# Swapping side chains on a minibinder for a PIN domain protein

A bulky tryptophan on a helix is the most distinctive residue of this site on the target, a bacterial PIN domain-containing protein. The binder is a 76-residue minibinder. All structures and binding effects here are predictions from modelled interfaces, not measurements.

Target: MTGLDTNVLVRYLTQDDPVQSAQVDQLIEQTLSQGKSLFINHIVLCERVWVLTRAYDYPKSDVVEVIEKILLAIQFEIEDKSSVWEALNDFKTSRADFADCLIGVKNRNAGCEKTWSFDKATCVLDSFTSLETAHLLTSPKIKPE

Starting binder: HLSKEEEKQRMLNKLNVKDPSPEDQVRKDLSEFKAELSSLEKAGDDSEATKKRIKSLKKIIANLEAILAKIQAAQQ

In silico complex, binder last:
């Protein structure tokens, strides 16, 4: 099993550099011919999704389609695939960014009772708690009138 | 814009599986997750970790079943 960084994955998917993209294609073909897969971790996945969402302003449906196809591509082994599927479900049903959805899943799986956030869109997810509405400064000792 | 649409098409073309069908991969993943769900439900473990895993698996299975139905509809 051989790992990919974001740049190698970009060269493979976009074919944007004739020399490097060809090198990546050859590497991937050799890896697959040996019965091995290409490993994508959560950081690489989130960085690629962030580019589509924020830099290129792709509609959510296109971003979802790309993530689903990455998850289903036989050439890829995905780090903790079930966490990615769950984060994708949260992404599809909320206004939260995909990376924030995955942060919530990963923190819960690590045993966190909640994940604190300032982002209203993210805090609609069950695993998040808003610092804006936590009222940490309005505890019973300092209640405003 | 054409360059944004061209990048999308390049990504989708590279992600297009030439050997096994997407349906075969979905069915494989469904089989594995459903087997885990069944095992957890039969074990009857009431721990919070097991309850969270069961909820997660149910959501994952529902998404994969929706994908499978979409693939099957497109093949008819």
């Amino acid at each position: 099993m051989t790992g990919l960084d974001t740049n190698v994955l970009v060269r493979y998917l976009t074919q944007d550099d004739p020399v490097q993209s060809a090198q990546v294609d050859q590497l991937i073909e050799q890896t697959l011919s040996q019965g091995k897969s290409l490993f994508i971790n959560h950081i690489v996945l989130c960085e690629r999704v962030w580019v589509l969402t924020r830099a290129y302003d792709y509609p959510k449906s296109d971003v979802v389609e790309v993530i689903e196809k990455i998850l289903l591509a036989i050439q890829f082994e995905i780090e903790d695939k079930s966490s990615v599927w769950e984060a994708l479900n949260d992404f599809k049903t909320s206004r939260a960014d995909f990376a924030d959805c995955l942060i919530g899943v990963k923190n819960r799986n690590a045993g966190c009772e909640k994940t604190w956030s300032f982002d209203k869109a993210t805090c609609v997810l069950d695993s998040f708690t808003s610092l804006e509405t936590a009222h940490l400064l309005t505890s019973p000792k300092i209640k405003p009138e | 814009h054409l360059s944004k649409e061209e990048e999308k098409q390049r990504m989708l073309n590279k992600l297009n599986v030439k050997d096994p069908s997407p349906e075969d991969q979905v069915r494989k993943d469904l089989s594995e997750f459903k087997a885990e769900l069944s095992s957890l439900e039969k074990a009857g473990d009431d721990s919070e970790a097991t309850k969270k895993r069961i909820k997660s698996l149910k959501k994952i299975i529902a998404n994969l079943e929706a994908i499978l139905a979409k693939i099957q509809a497109a093949q008819q």

Each trial alters the incumbent, the best binder so far.

## Trial 1: Asp19 to Asn

Problem: Does Asp19 to Asn do anything to binding at all?

Solution: Yes, it is predicted to strengthen it, and the swap is kept. The starting binder cannot be placed reliably, whereas Asn19, in a loop, hydrogen-bonds to the backbone of target Leu72. An amide can donate a hydrogen bond where aspartate cannot, which may explain the gain.

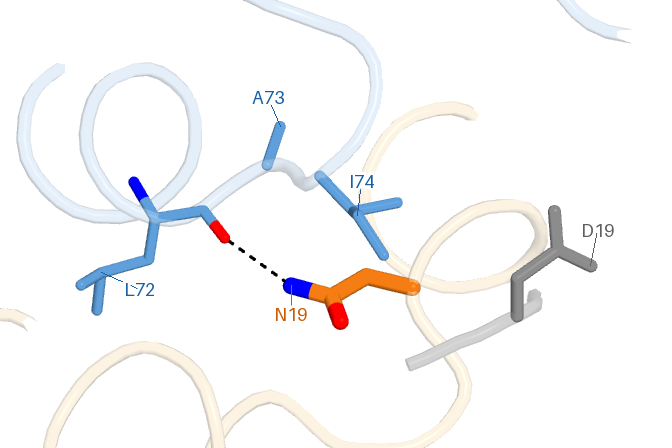
Asp19 to Asn near target Leu72, Ala73 and Ile74 (blue), with the old binder overlaid on the new pose, the old side chain gray and the new orange. Dashes in these pictures mark polar contacts in a single prediction; the text follows the consensus of the predictions, so the two can differ.

## Trial 2: Glu7 to Gln, Phe33 to Tyr

Problem: Would Glu7 to Gln with Phe33 to Tyr bind better or worse than the incumbent?

Solution: Neither; predicted binding is about the same, so the incumbent stays. In helix 1, Gln7 still touches target Tyr56 but gives up Thr14, Tyr58 and the Arg48 salt bridge. In helix 2, either ring at position 33 meets target Ser82 and Trp85. The contacts leave unclear why the losses cost so little.

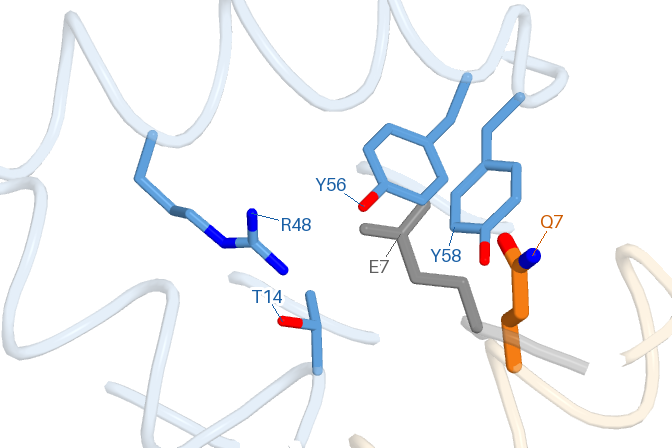
Glu7 to Gln near target Thr14, Arg48, Tyr56 and Tyr58.

## Trial 3: Glu7 to Tyr

Problem: Does Glu7 to Tyr bring about stronger binding?

Solution: No; modelled binding roughly matches the incumbent, which stays. Tyrosine trades the salt bridge with target Arg48 for a hydrogen bond and lies against Thr14, Tyr56 and Tyr58, perhaps an even exchange.

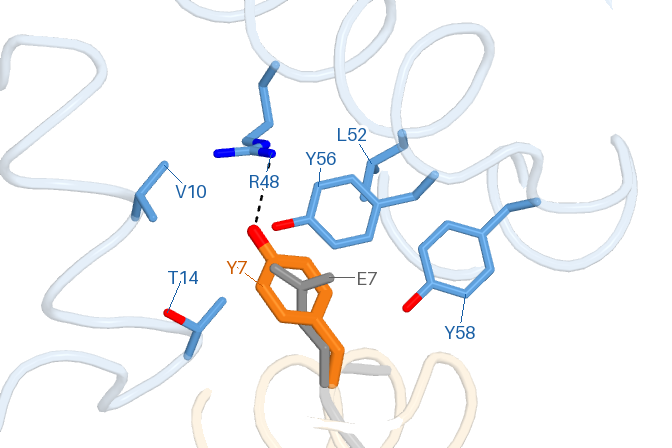
Glu7 to Tyr among target Thr14, Arg48, Tyr56 and Tyr58.

## Trial 4: Asp29 to Tyr, Lys55 to Arg

Problem: Up, down or flat: how do Asp29 to Tyr and Lys55 to Arg affect binding?

Solution: Up, by prediction, and both carry forward. Asp29, in helix 2, forms a salt bridge with target Lys81; tyrosine instead nestles among Leu71, Leu72, Lys81 and Trp85 and hydrogen-bonds to the Leu71 backbone. Arg55, in helix 3, only grazes target Asp126. Ring burial seems the likelier cause, though neither swap is tested alone.

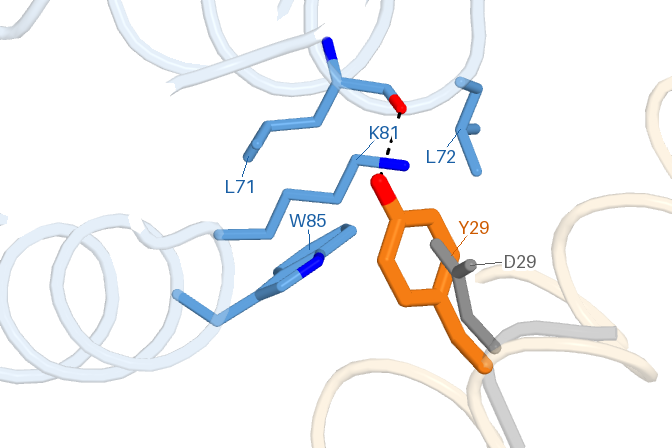
Asp29 to Tyr among target Leu71, Leu72, Lys81 and Trp85.

## Trial 5: Ile60 to Leu

Problem: Does Ile60 to Leu change binding at all?

Solution: Yes, it is predicted to weaken it, so Ile60 stays. Both isomers reach from helix 3 to target Trp85 and Glu86, and leucine adds Ser82. However, binder Ser56 and Ile67 lose packing, suggesting that the different branching unsettles the helix.

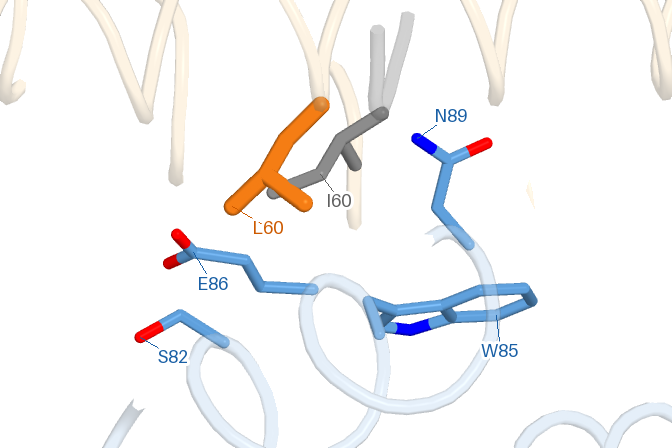
Ile60 to Leu beside target Ser82, Trp85 and Glu86.

## Trial 6: Phe33 to Tyr, Arg53 to Gln

Problem: Would Phe33 to Tyr with Arg53 to Gln bind better or worse?

Solution: Worse, as modelled, and both are dropped. Tyr33 adds a hydrogen bond to the backbone of target Ser82, while Gln53, in helix 3, loses arginine's bond to that serine. Since Tyr33 is tolerated in trial 2, the shorter glutamine is the likelier culprit.

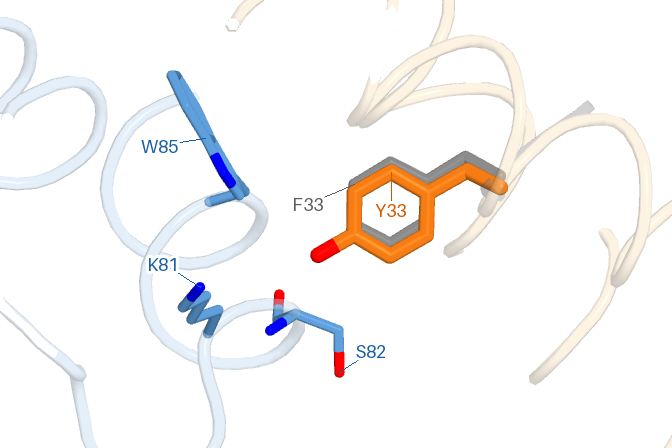
Phe33 to Tyr beside target Lys81, Ser82 and Trp85.

## Trial 7: Phe33 to Ser

Problem: Does Phe33 to Ser give stronger binding than the incumbent's?

Solution: No, predicted binding weakens greatly, and Phe33 stays. Its ring rests on target Ser82 and Trp85, and with serine no dependable pose emerges. A small polar group probably cannot replace that aromatic surface.

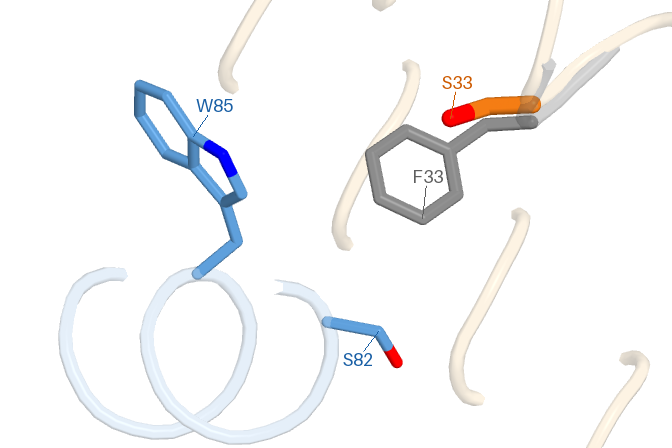
Phe33 to Ser near target Ser82 and Trp85.

## Trial 8: Arg55 to His

Problem: Up, down or flat: where does Arg55 to His take binding?

Solution: Flat, as computed, so Arg55 remains. Arginine only brushes target Asp126 and histidine makes no lasting contact, so little seems at stake.

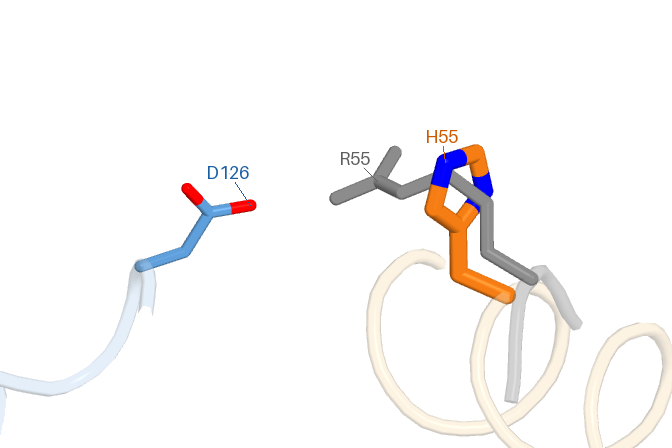
Arg55 to His near target Asp126.

## Trial 9: Lys52 to Thr

Problem: Does Lys52 to Thr do anything to binding?

Solution: Not really; it is predicted to be neutral and is not kept. Both side chains lean from helix 3 onto target Arg108, a contact that apparently needs neither lysine's length nor its charge.

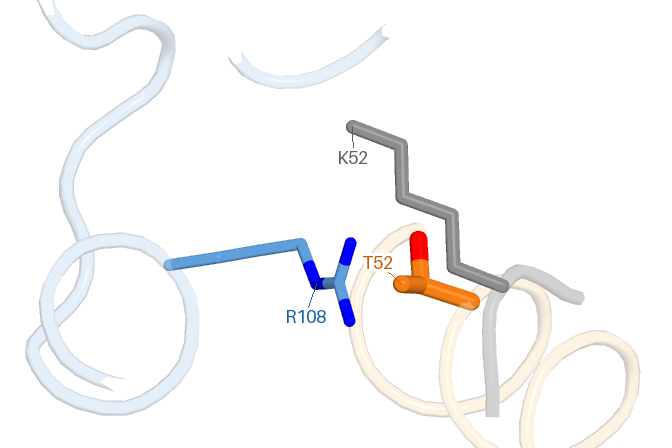
Lys52 to Thr beside target Arg108.

## Trial 10: Ser56 to Ala

Problem: Would the Ser56 to Ala variant bind better or worse?

Solution: Neither; expected binding is about the same, and Ser56 stays. Alanine, in helix 3, still touches target Glu86 but cannot hydrogen-bond to it. A new salt bridge from binder Arg55 to target Asp126 may compensate.

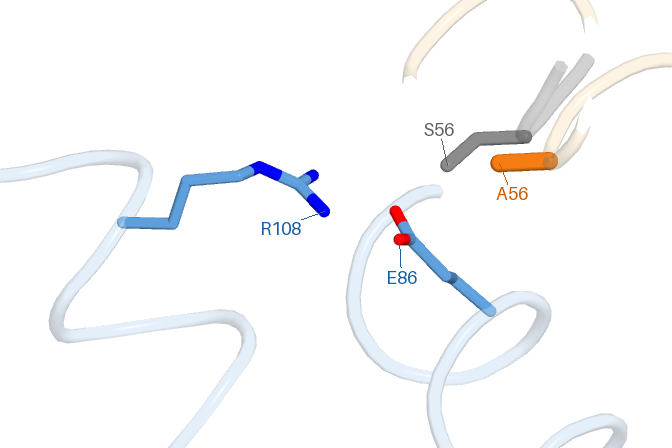
Ser56 to Ala near target Glu86 and Arg108.

## Trial 11: Gln25 to Leu

Problem: Does Gln25 to Leu bring about stronger binding?

Solution: No, modelled binding weakens sharply, and the swap is dropped. Gln25, in helix 2, lies against target Leu72 and Ile74, while the leucine variant has no reliable placement. Despite those greasy neighbours, glutamine's shape or polar tip seems to matter.

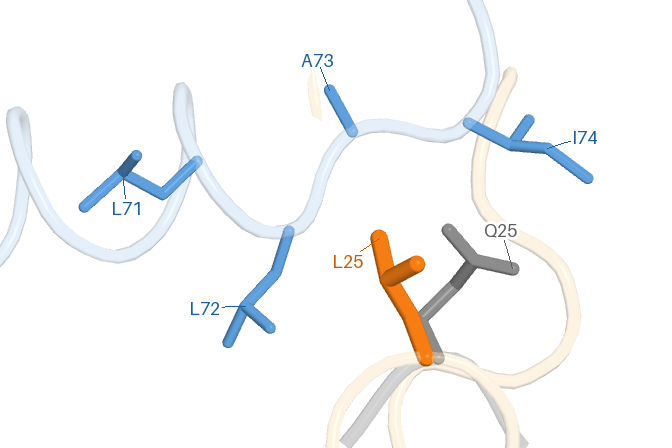
Gln25 to Leu near target Leu72 and Ile74.

## Trial 12: Met11 to Glu, Tyr29 to Phe

Problem: Up, down or flat: how do Met11 to Glu and Tyr29 to Phe affect binding?

Solution: Down, by prediction, so the incumbent holds. Met11, in helix 1, sits among target Leu13, Thr14, Leu52 and Tyr58; glutamate sheds much of that packing while bonding to Arg48 and Tyr58. Phe29 lacks the hydroxyl that bonds to the backbone of target Leu71. Either loss could be responsible.

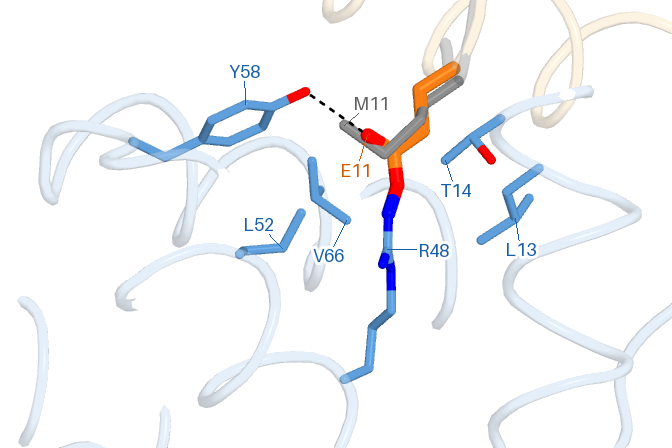
Met11 to Glu among target Leu13, Arg48, Leu52 and Tyr58.

## Trial 13: Met11 to Glu, Gln25 to Asn

Problem: Do Met11 to Glu and Gln25 to Asn alter binding at all?

Solution: Yes, they are predicted to weaken it greatly, and neither is kept. Glu11 again trades hydrophobic packing for a salt bridge with target Arg48. The shorter Asn25 bonds to the backbone of target Leu72 but stops packing against Leu72 and Ile74. The new polar bonds apparently cannot repay the lost packing.

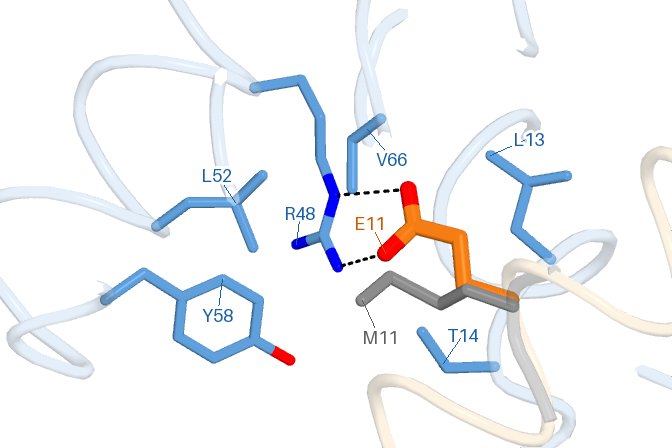
Met11 to Glu near target Leu13, Arg48 and Val66.

## Trial 14: Gln25 to His

Problem: Would the Gln25 to His variant bind better or worse?

Solution: Worse, as computed, so Gln25 stays. Histidine touches target Leu72 and hydrogen-bonds to its backbone, but loses Ile74. A rigid ring may fit less well than flexible glutamine.

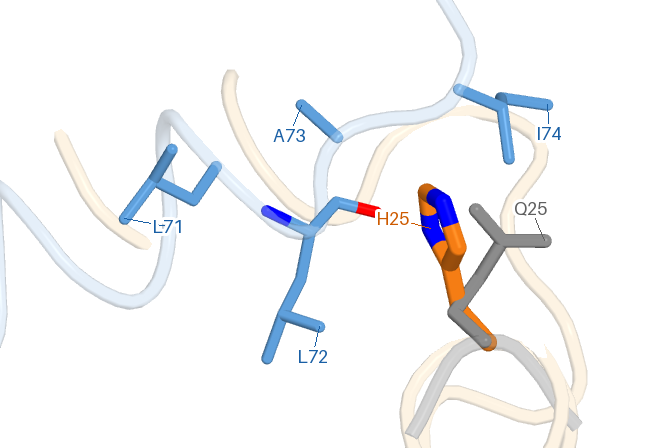
Gln25 to His beside target Leu72 and Ile74.

## Trial 15: Glu7 to Asp, Asn19 to Trp

Problem: Do Glu7 to Asp and Asn19 to Trp produce stronger binding?

Solution: No, predicted binding falls steeply, and both are dropped. Asp7 keeps the hydrogen bond to target Tyr58 and pairs with Arg48. Trp19 rests on target Lys69 and Leu72 but forfeits the backbone hydrogen bond. Position 7 tolerates other swaps, so suspicion falls on the bulky tryptophan.

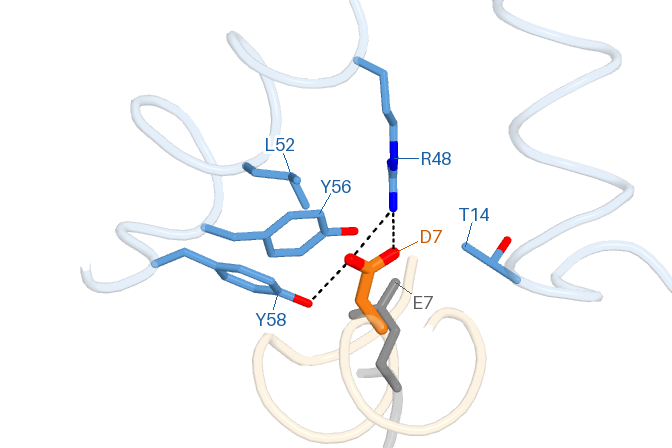
Glu7 to Asp near target Arg48, Tyr56 and Tyr58.

## Trial 16: Pro20 to Trp, Gln25 to Trp

Problem: Up, down or flat: what do Pro20 to Trp and Gln25 to Trp do to binding?

Solution: Far down, as modelled, and the incumbent stays. Pro20, in the loop, skims target Ile74, and Gln25 meets target Leu72 and Ile74. With two tryptophans no trustworthy pose appears, perhaps because they crowd this stretch.

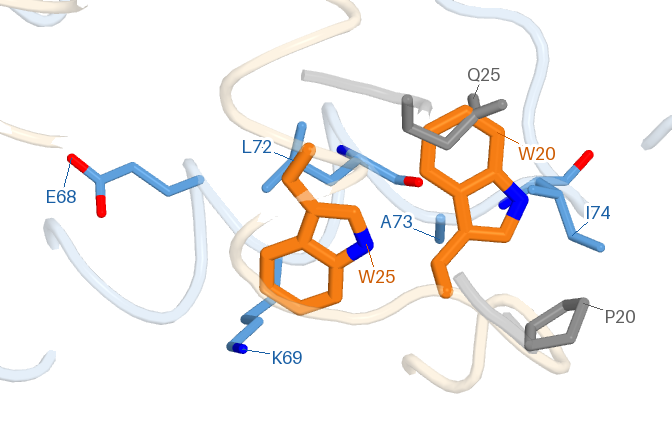
Gln25 to Trp and Pro20 to Trp, overlaid on the earlier design's pose, near target Leu72 and Ile74.

## Trial 17: Lys52 to His

Problem: Does Lys52 to His do anything to binding at all?

Solution: Yes, it is predicted to strengthen it, and the swap is kept. Histidine retains the packing against target Arg108 and adds a hydrogen bond to it. Threonine also removes the positive charge without benefit, so the new bond is the likelier explanation.

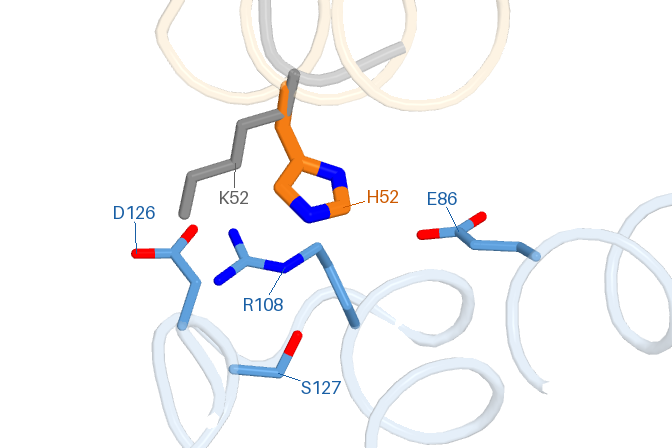
Lys52 to His near target Glu86 and Arg108.

## Trial 18: Lys18 to Asp

Problem: Would the Lys18 to Asp variant bind better or worse?

Solution: Better, by prediction, making it the incumbent. At the end of helix 1, lysine forms a salt bridge with target Glu29 and touches Gln75; aspartate instead packs against target Tyr12 and hydrogen-bonds to it. Binder Lys4 and Asn19 gain contacts while Lys14 and Leu15 lose some, so a wider adjustment may contribute.

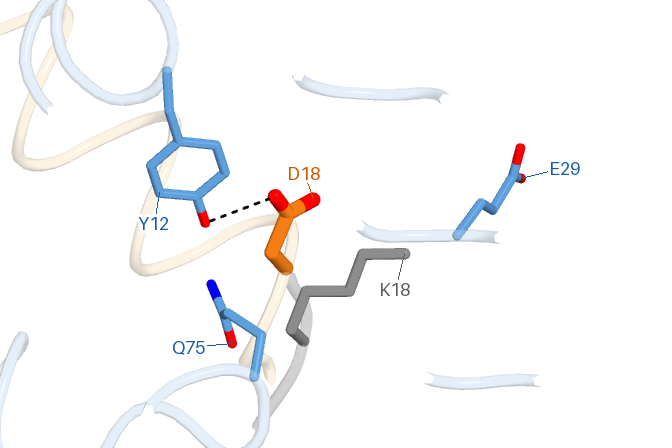
Lys18 to Asp near target Tyr12, Glu29 and Gln75.

## The resulting design

The best design carries Asp19 to Asn, Asp29 to Tyr, Lys55 to Arg, Lys52 to His and Lys18 to Asp. It is predicted to bind far better than the start, through a confidently modelled interface.

Final binder: HLSKEEEKQRMLNKLNVDNPSPEDQVRKYLSEFKAELSSLEKAGDDSEATKHRIRSLKKIIANLEAILAKIQAAQQ

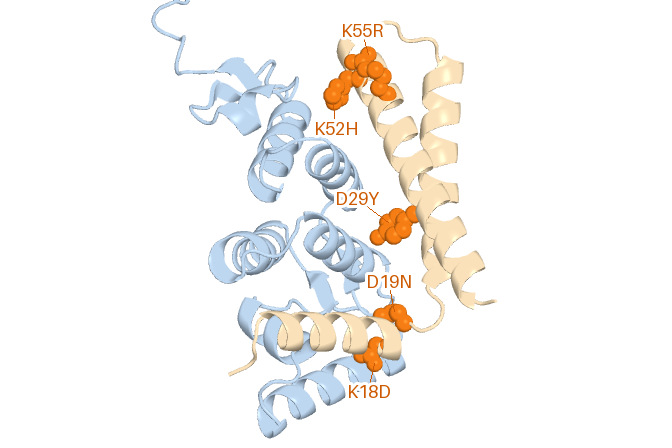
The final complex, with the target pale blue, the binder pale orange and side chains that differ from the start as orange spheres.

## What does this target want?

The predictions favor hydrophobic cover for target Trp85 from binder Tyr29, Phe33 and Ile60, with the tyrosine also bonding to the target backbone. Along target Leu72 to Gln75 they favor the binder's amides, Asn19 and Gln25. They also prefer binder Asp18 by target Tyr12 and binder His52 by target Arg108. Paired swaps suggest keeping the binder's nonpolar Met11 and long, charged Arg53.

Binder positions 7, 55 and 56 appear more forgiving. The predictions disfavor serine at 33, leucine at 60, every replacement tried at 25 and, less certainly, bulk at 19 or charge at 11.